The target is a DUF7716 domain-containing protein from Eubacteriales, and the sequence used here may be just one domain of it.

Target sequence: MELRKATTLREIFGYIRELYLTSGETAVYLDNGWCVYSADESLGLDSVCYADVYPDIDDDDNEIPSPFVTEHGLCLYATDENIQDTITGCLHQKSNASEEEMLQALEYYIENDTFMVLNP

The binding site spans helices, strands and loops, mixing acidic side chains with aromatic ones. The starting design is a 63-residue minibinder that meets it mainly through its second and third helices and a loop.

Starting binder: MRRRRRRATTLFGLLLTREGAFVIRRIAKRLRKAGVSEEETWIIEQALRFAARELRWWAFRQR

In silico complex, binder last:
Amino acid sequence: MELRKATTLREIFGYIRELYLTSGETAVYLDNGWCVYSADESLGLDSVCYADVYPDIDDDDNEIPSPFVTEHGLCLYATDENIQDTITGCLHQKSNASEEEMLQALEYYIENDTFMVLNP
Amino acid sequence: MRRRRRRATTLFGLLLTREGAFVIRRIAKRLRKAGVSEEETWIIEQALRFAARELRWWAFRQR
Repeated sequence: MELRKATTLREIFGYIRELYLTSGETAVYLDNGWCVYSADESLGLDSVCYADVYPDIDDDDNEIPSPFVTEHGLCLYATDENIQDTITGCLHQKSNASEEEMLQALEYYIENDTFMVLNP
Repeated sequence: MRRRRRRATTLFGLLLTREGAFVIRRIAKRLRKAGVSEEETWIIEQALRFAARELRWWAFRQR
């Protein structure tokens, strides 16, 4: 995952799908250590977002965002695991799942703490 | 609308939620404070991530 580069969920989903198809599910999960951040409260497939490291955790259990996240006024949208689970879950159910279905499934996962059922 | 909010200190209740990765990071911080190496901590993190996602998938299949 490229860090601190302007991107979109469409591009991130495409990157993870390609990694899944070429190198398998284990390779998807081994590319970890990142979250998706955005300035906007709404995030569509083509909205601008950024991958960057997880917040640091201090001795008082406070989360401390990276300098990049702080400087750009970004908020955490989703973790690598949220996205990796969503995409692998979608592809297990429907090998040709669309980016629109992946976004719906990610939003469902974030709201409900579980996988969305896809209709083939 | 997917804003990150602080979570309470109930770490085990969060492991199987969308917050599971943050639970694992807190465990990793404790391992590093205890003197576990970066390499060993990373291996343990990957094992915990694997176990957590297998459990989430298992729970989904039971529905």

All structures and outcomes described here come from computation, and none from experiment. Each step makes one or more swaps in the binder and is compared with the best design so far.

## Step 1: A8P/Q62N

The binder's Ala8, in a loop, and Gln62, in the third helix, have no steady hold on the target. What does A8P/Q62N do?

Result: Predicted affinity is higher, and both swaps are carried forward. Neither new residue makes a steady contact. Proline may stiffen the loop, but the contacts do not explain the gain, and neither swap can be credited alone.

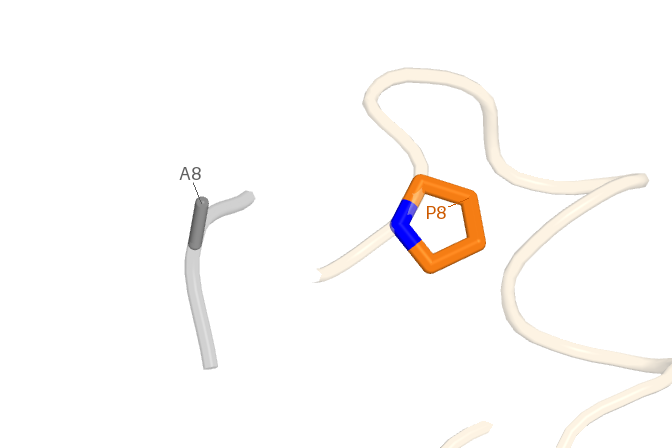
A8P, with the old binder laid onto the new pose: the old side chain is gray, the new one orange, and target residues, blue in these close-ups, are too distant to draw. Only one of the repeated predictions is pictured each time, with dashes for its possible hydrogen bonds; the description keeps to bonds found in a majority of the models.

## Step 2: F60A

Phe60, in the binder's third helix, packs against the target's Gln93, Phe115 and Val117. How does F60A fare?

Result: The swap is computed to be strongly unfavorable and is dropped. Alanine reaches only Phe115, probably because a methyl group cannot cover the largely nonpolar patch that the ring spans.

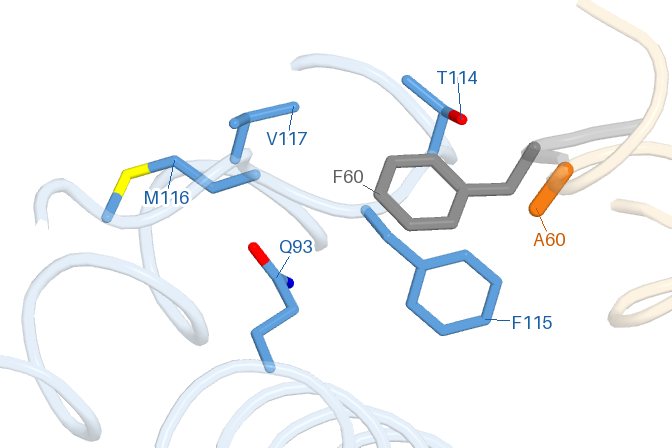
F60A beside the target's Gln93, Phe115 and Val117.

## Step 3: A21K/K29L

In the binder's second helix, Ala21 rests on the target's Tyr54. The binder's Lys29 lies along target Ile57 and Asp58, hydrogen-bonds to the Ile57 backbone and forms a salt bridge with Asp59. What follows from A21K/K29L?

Result: Predicted affinity is far lower, and the pair is discarded. The modelled pose is too uncertain for contacts to be read. Leucine cannot form a salt bridge and lysine needs more room than alanine, so either swap could contribute.

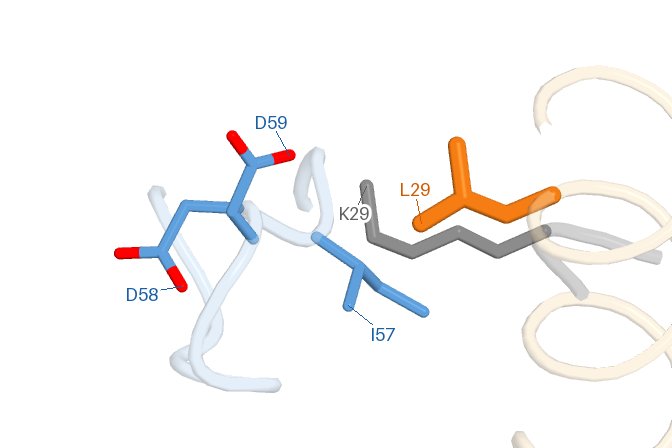
K29L with the target's Ile57, Asp58 and Asp59.

## Step 4: T17S

The binder's loop residue Thr17 sits against the target's Asp113. What happens when T17S removes a methyl group but keeps the hydroxyl?

Result: The design is superior by the score and becomes the best design so far. Serine still touches Asp113, and now the binder's Arg4 does too. The binder's Arg5 and Ala21 gain backbone hydrogen bonds to target Glu111 and Glu81, respectively, while its Arg56 loses a bond to target Tyr109. The smaller side chain may let the neighboring chain settle closer.

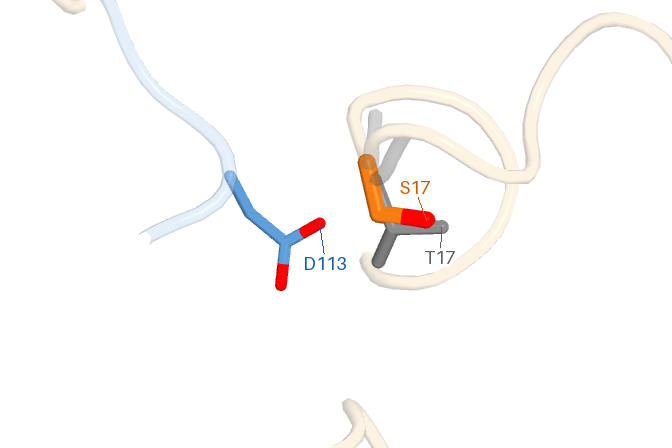
T17S next to the target's Asp113.

## Step 5: W57I

Trp57, in the binder's third helix, lies against the target's Gly89, His92 and Phe115. What is the effect of W57I?

Result: Predicted affinity is much lower, so tryptophan stays. Isoleucine only grazes Phe115. Glycine leaves room on a helix surface that a broad, flat ring can fill, and a short branched chain apparently cannot.

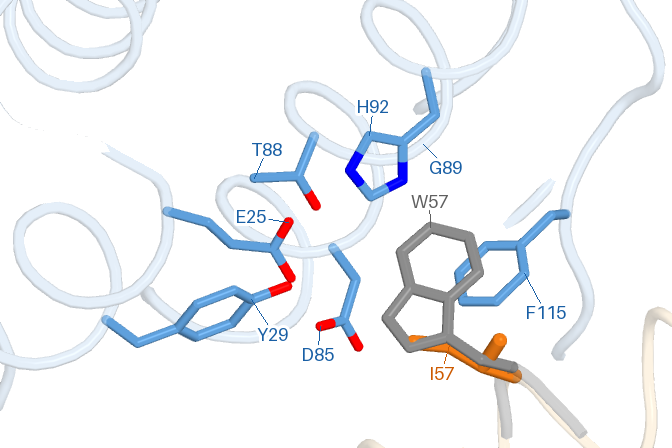
W57I among the target's Gly89, His92 and Phe115.

## Step 6: E54P/W57I

Glu54, in the binder's third helix, has no regular target partner, while Trp57 covers the target's Gly89, His92 and Phe115. How does E54P/W57I compare?

Result: This pair is far inferior by the score and is set aside. Pro54 makes no steady contact, and Ile57 merely brushes the target's Tyr29 and Phe115. Proline may strain the helix, but W57I already causes a large loss alone.

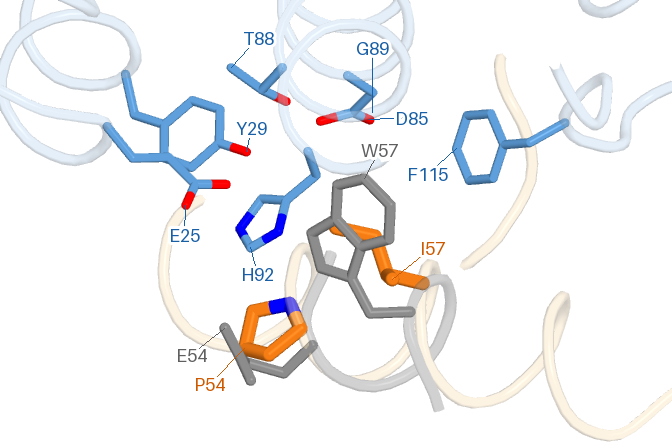
E54P/W57I with the target's Tyr29, Gly89, His92 and Phe115.

## Step 7: R18P

The binder's loop residue Arg18 packs against the target's Tyr109 and Ile110. It also hydrogen-bonds to the Ile110 backbone and, through its own backbone, to target Asn82 and Asp113. What does R18P bring?

Result: Predicted affinity is lower, and arginine is retained. Proline keeps the packing and the Asn82 bond, but loses the bonds to Ile110 and Asp113. With neither a backbone NH nor a polar side chain, it probably cannot sustain this network.

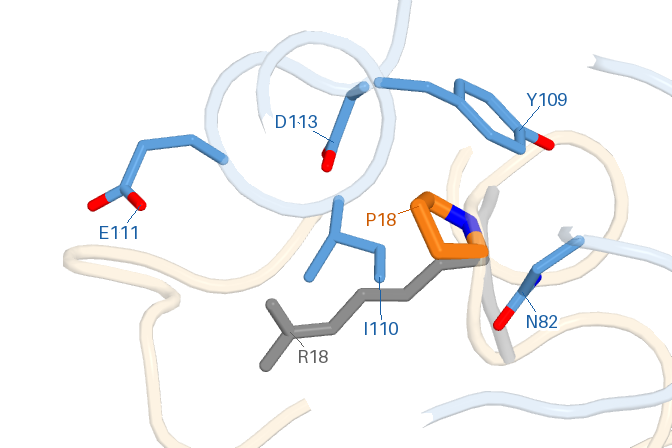
R18P near the target's Asn82, Tyr109, Ile110 and Asp113.

## Step 8: R5H

Arg5, in the binder's opening loop, shares a backbone-to-backbone hydrogen bond with the target's Glu111. Does R5H matter?

Result: Predicted affinity is about the same, and the swap is not adopted. Histidine makes only glancing contact with Glu111, while the binder's Met1 picks up target Ala78. The Glu111 bond seems dispensable, or its loss is offset.

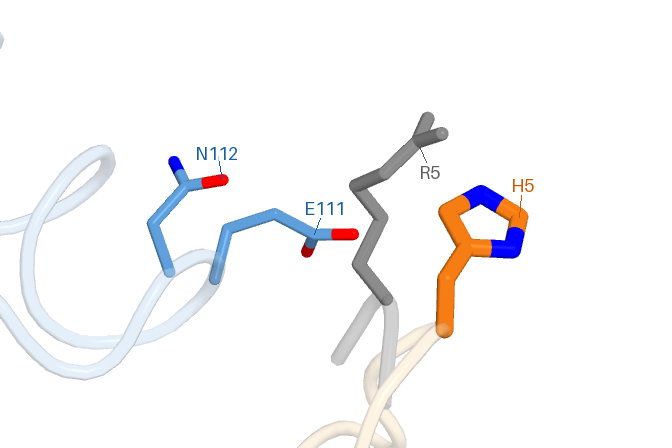
R5H alongside the target's Glu111 and Asn112.

## Step 9: A21P/F60A

The binder's Ala21 touches the target's Tyr54 and Glu81, with a backbone hydrogen bond to the latter. Its Phe60 covers target Gln93, Phe115 and Val117. Where does A21P/F60A lead?

Result: The combination is computed to be highly unfavorable and is rejected. Pro21 keeps the packing without the hydrogen bond, and Ala60 scarcely reaches Phe115. Since F60A is costly alone, proline's share is unknown.

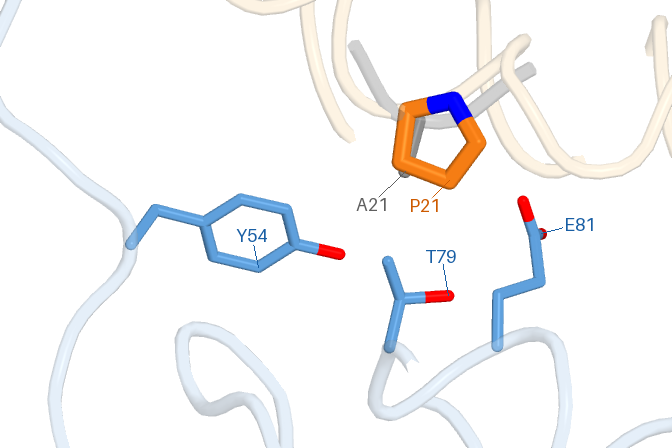
A21P with the target's Tyr54, Thr79 and Glu81.

## Step 10: F60V

F60V puts a branched, nonpolar side chain where the binder's Phe60 meets the target's Gln93, Phe115 and Val117. How does it perform?

Result: Predicted affinity is far lower, so phenylalanine remains. Valine, like alanine, contacts only Phe115, and the binder's Trp57 slips off target His92. Being nonpolar is apparently not enough, and the position seems to need the ring's reach.

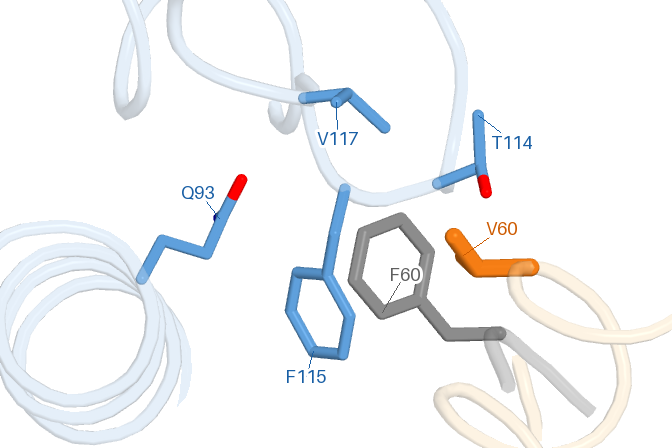
F60V facing the target's Gln93, Phe115 and Val117.

## Step 11: F60A

The binder now carries Ser17, and its Phe60 still lies on the target's Gln93, Phe115 and Val117. What does F60A do in this setting?

Result: By the score the design is greatly inferior, and it is dropped. Alanine again holds only Phe115, and the binder's Arg4, Arg5 and Ser17 lose contacts with target Asp113 and Glu111. The ring may help seat these neighboring parts of the interface.

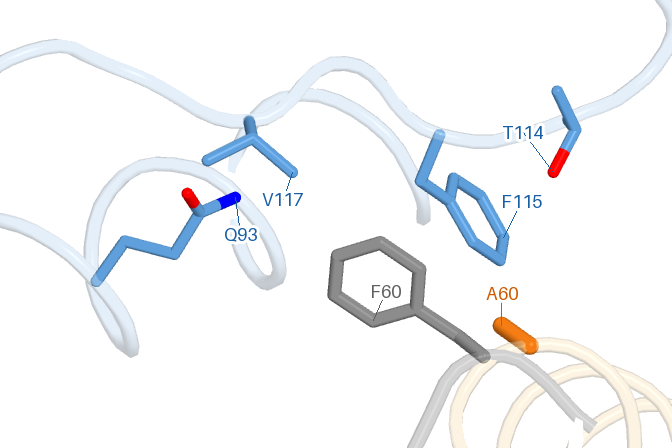
F60A with the target's Gln93, Thr114, Phe115 and Val117.

## Step 12: A59L

Ala59, in the binder's third helix, has no lasting target contact. What comes of adding bulk with A59L?

Result: The swap is computed to be roughly neutral and is not kept. Leucine finds no steady partner either, so its extra surface probably goes unused. The bond from binder Ala21 to target Glu81 disappears while binder Arg26 gains a salt bridge to target Asp61.

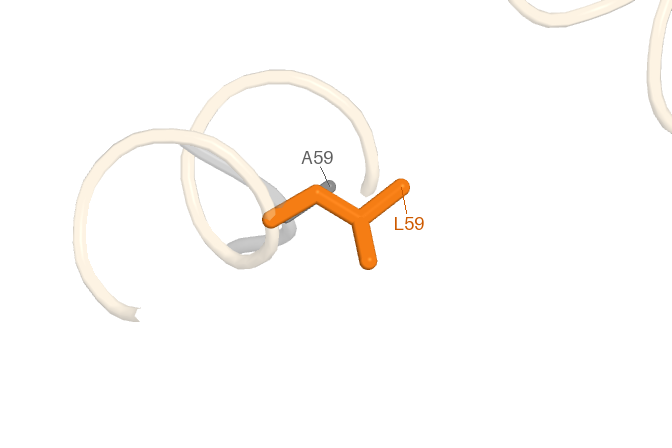
A59L, with no target residue near enough to draw.

## Step 13: K33A

Lys33, in the binder's second helix, lightly touches the target's Asp59. How does K33A affect the design?

Result: Predicted affinity is essentially unchanged, and the best design so far stands. Alanine makes no steady contact, while binder Arg26 gains a salt bridge to target Asp61. A fleeting encounter between opposite charges likely contributes little.

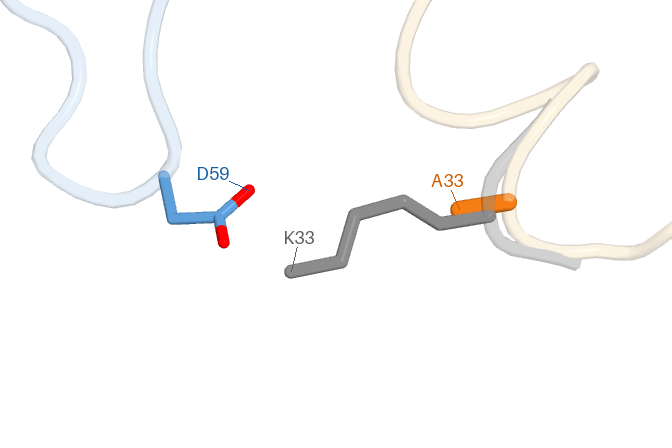
K33A near the target's Asp59.

## Step 14: R18S

The binder's Arg18 packs on the target's Tyr109 and Ile110 and hydrogen-bonds with target Asn82, Ile110 and Asp113. What does the small, polar swap R18S do?

Result: It is inferior by the score and is not carried forward. Serine keeps the hydrogen bonds and adds one to Asp113, but no longer packs against Ile110. Proline keeps packing and loses bonds, so arginine's advantage may be that it supplies both, along with a positive charge near an acidic surface.

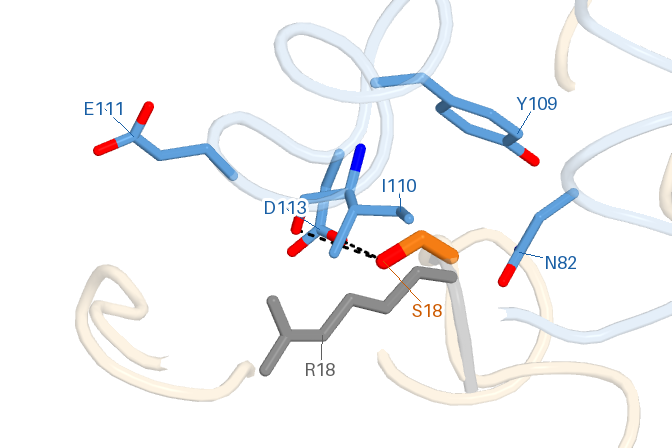
R18S among the target's Asn82, Tyr109, Ile110 and Asp113.

## Step 15: A21K

The binder's Ala21 sits against the target's Tyr54 and Glu81, bonding to Glu81 through its backbone. How does A21K fare on its own?

Result: Predicted affinity is lower, and alanine stays. Lysine gains a hydrogen bond to Tyr54 and a salt bridge to target Asp80, but the binder's Arg49 loses those same two interactions, and its Gln46 lets go of target Asn32. The lysine appears to displace an existing partner, so its new contacts bring no net benefit.

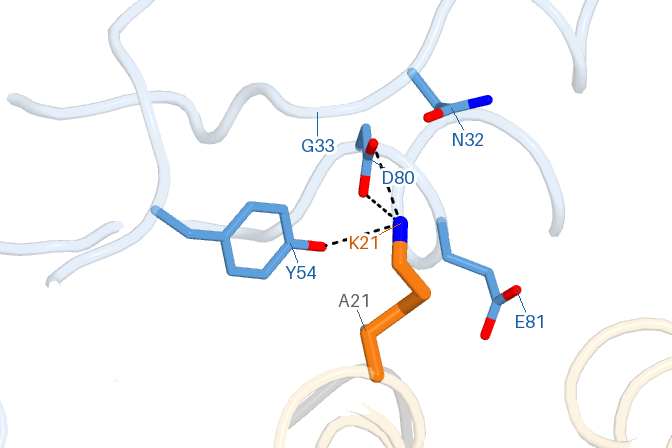
A21K with the target's Asn32, Tyr54, Asp80 and Glu81.

## Step 16: G20H/R25M

In the binder's second helix, Gly20 skims the target's Glu81, while Arg25 packs against target Tyr54 and hydrogen-bonds to the backbone of target Pro55. What does G20H/R25M yield?

Result: The pair is computed to be strongly unfavorable and is discarded. His20 presses on Glu81, and Met25 touches target Tyr54 and Ile57 but cannot make the Pro55 bond. Crowding at position 20, the lost bond or the lost charge could be responsible, and the two swaps cannot be separated.

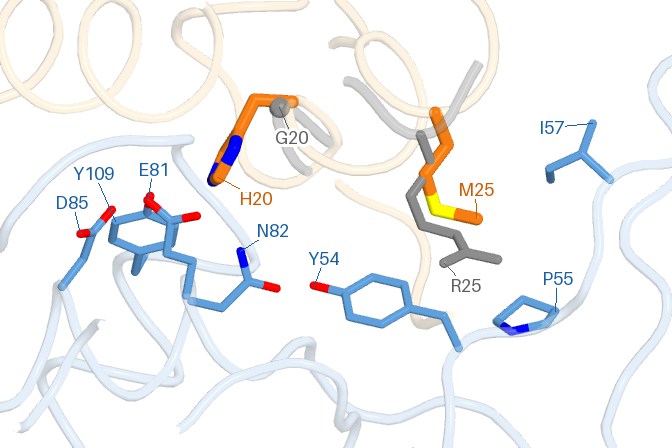
G20H/R25M near the target's Tyr54, Pro55, Ile57 and Glu81.

## Step 17: R56A

Arg56, in the binder's third helix, forms salt bridges with the target's Glu81 and Asp85 and leans on target Phe115. What is the outcome of R56A?

Result: Predicted affinity is much lower, so arginine is kept. Alanine retains only the Phe115 contact. The binder's Arg49 picks up Glu81, but this apparently cannot replace one long, positive side chain serving both acids.

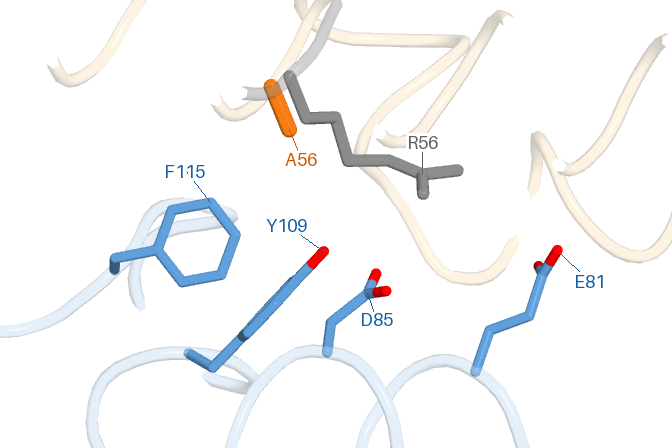
R56A with the target's Glu81, Asp85 and Phe115.

## Step 18: E38D/F60A

In the binder's third helix, Glu38 has no steady target contact, while Phe60 spans the target's Gln93, Phe115 and Val117. How does E38D/F60A turn out?

Result: The design is far inferior by the score and is not adopted. Asp38 finds no steady partner, and Ala60 touches only Phe115. The loss resembles that of F60A alone, so the missing ring is the likely cause.

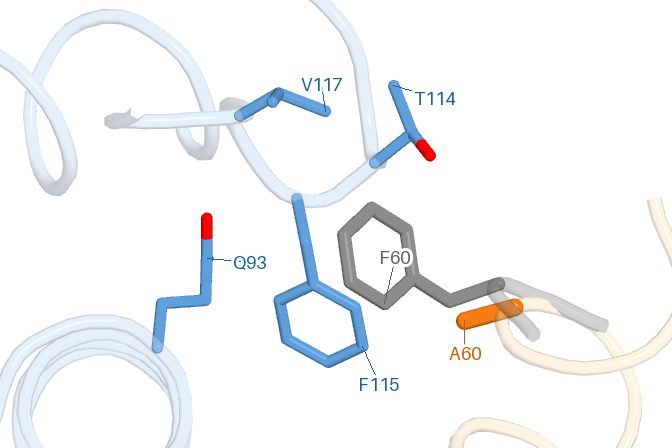
F60A beside the target's Gln93, Phe115 and Val117.

## The best design

The overall best comes from step 4 and carries A8P/T17S/Q62N. Its predicted affinity is far higher than the starting design's, and its interface is modelled with confidence.

Final binder: MRRRRRRPTTLFGLLLSREGAFVIRRIAKRLRKAGVSEEETWIIEQALRFAARELRWWAFRNR

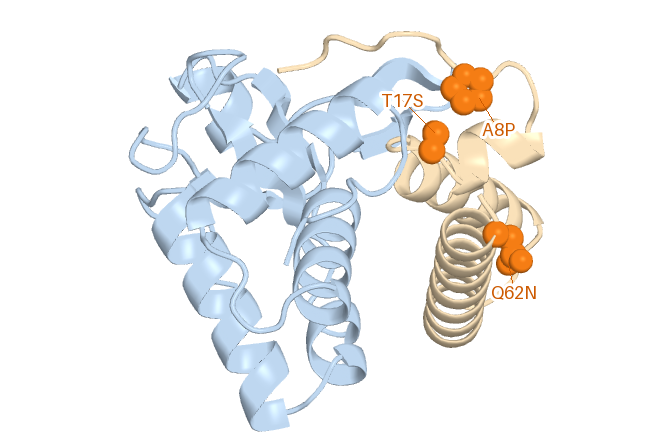
The whole final complex, with the target pale blue, the binder pale orange and the side chains that differ from the start as orange spheres.

## What this target wants

The predictions favor large aromatic side chains on the binder's third helix: Trp57 over the target's Gly89, His92 and Phe115, and Phe60 over its Gln93, Phe115 and Val117. Beside them, binder position 56 needs a long, positive side chain for target Glu81 and Asp85. Each swap tried at these three positions is computed to be very costly.

In the binder's loop, the predictions prefer serine to threonine at 17, next to target Asp113, and arginine at 18, where it both packs and hydrogen-bonds. At 21, alanine is favored over lysine, apparently leaving target Tyr54 and Asp80 to the binder's Arg49. The binder's Phe22, Arg25, Arg26 and Lys29 cover the target's surface from Tyr54 to Glu63, although none is tested alone. The swaps tried at binder positions 5, 33 and 59 make little predicted difference.

The predictions argue against shrinking the aromatic anchors, removing the charge at 56, and adding a side chain that competes for a partner the binder already holds.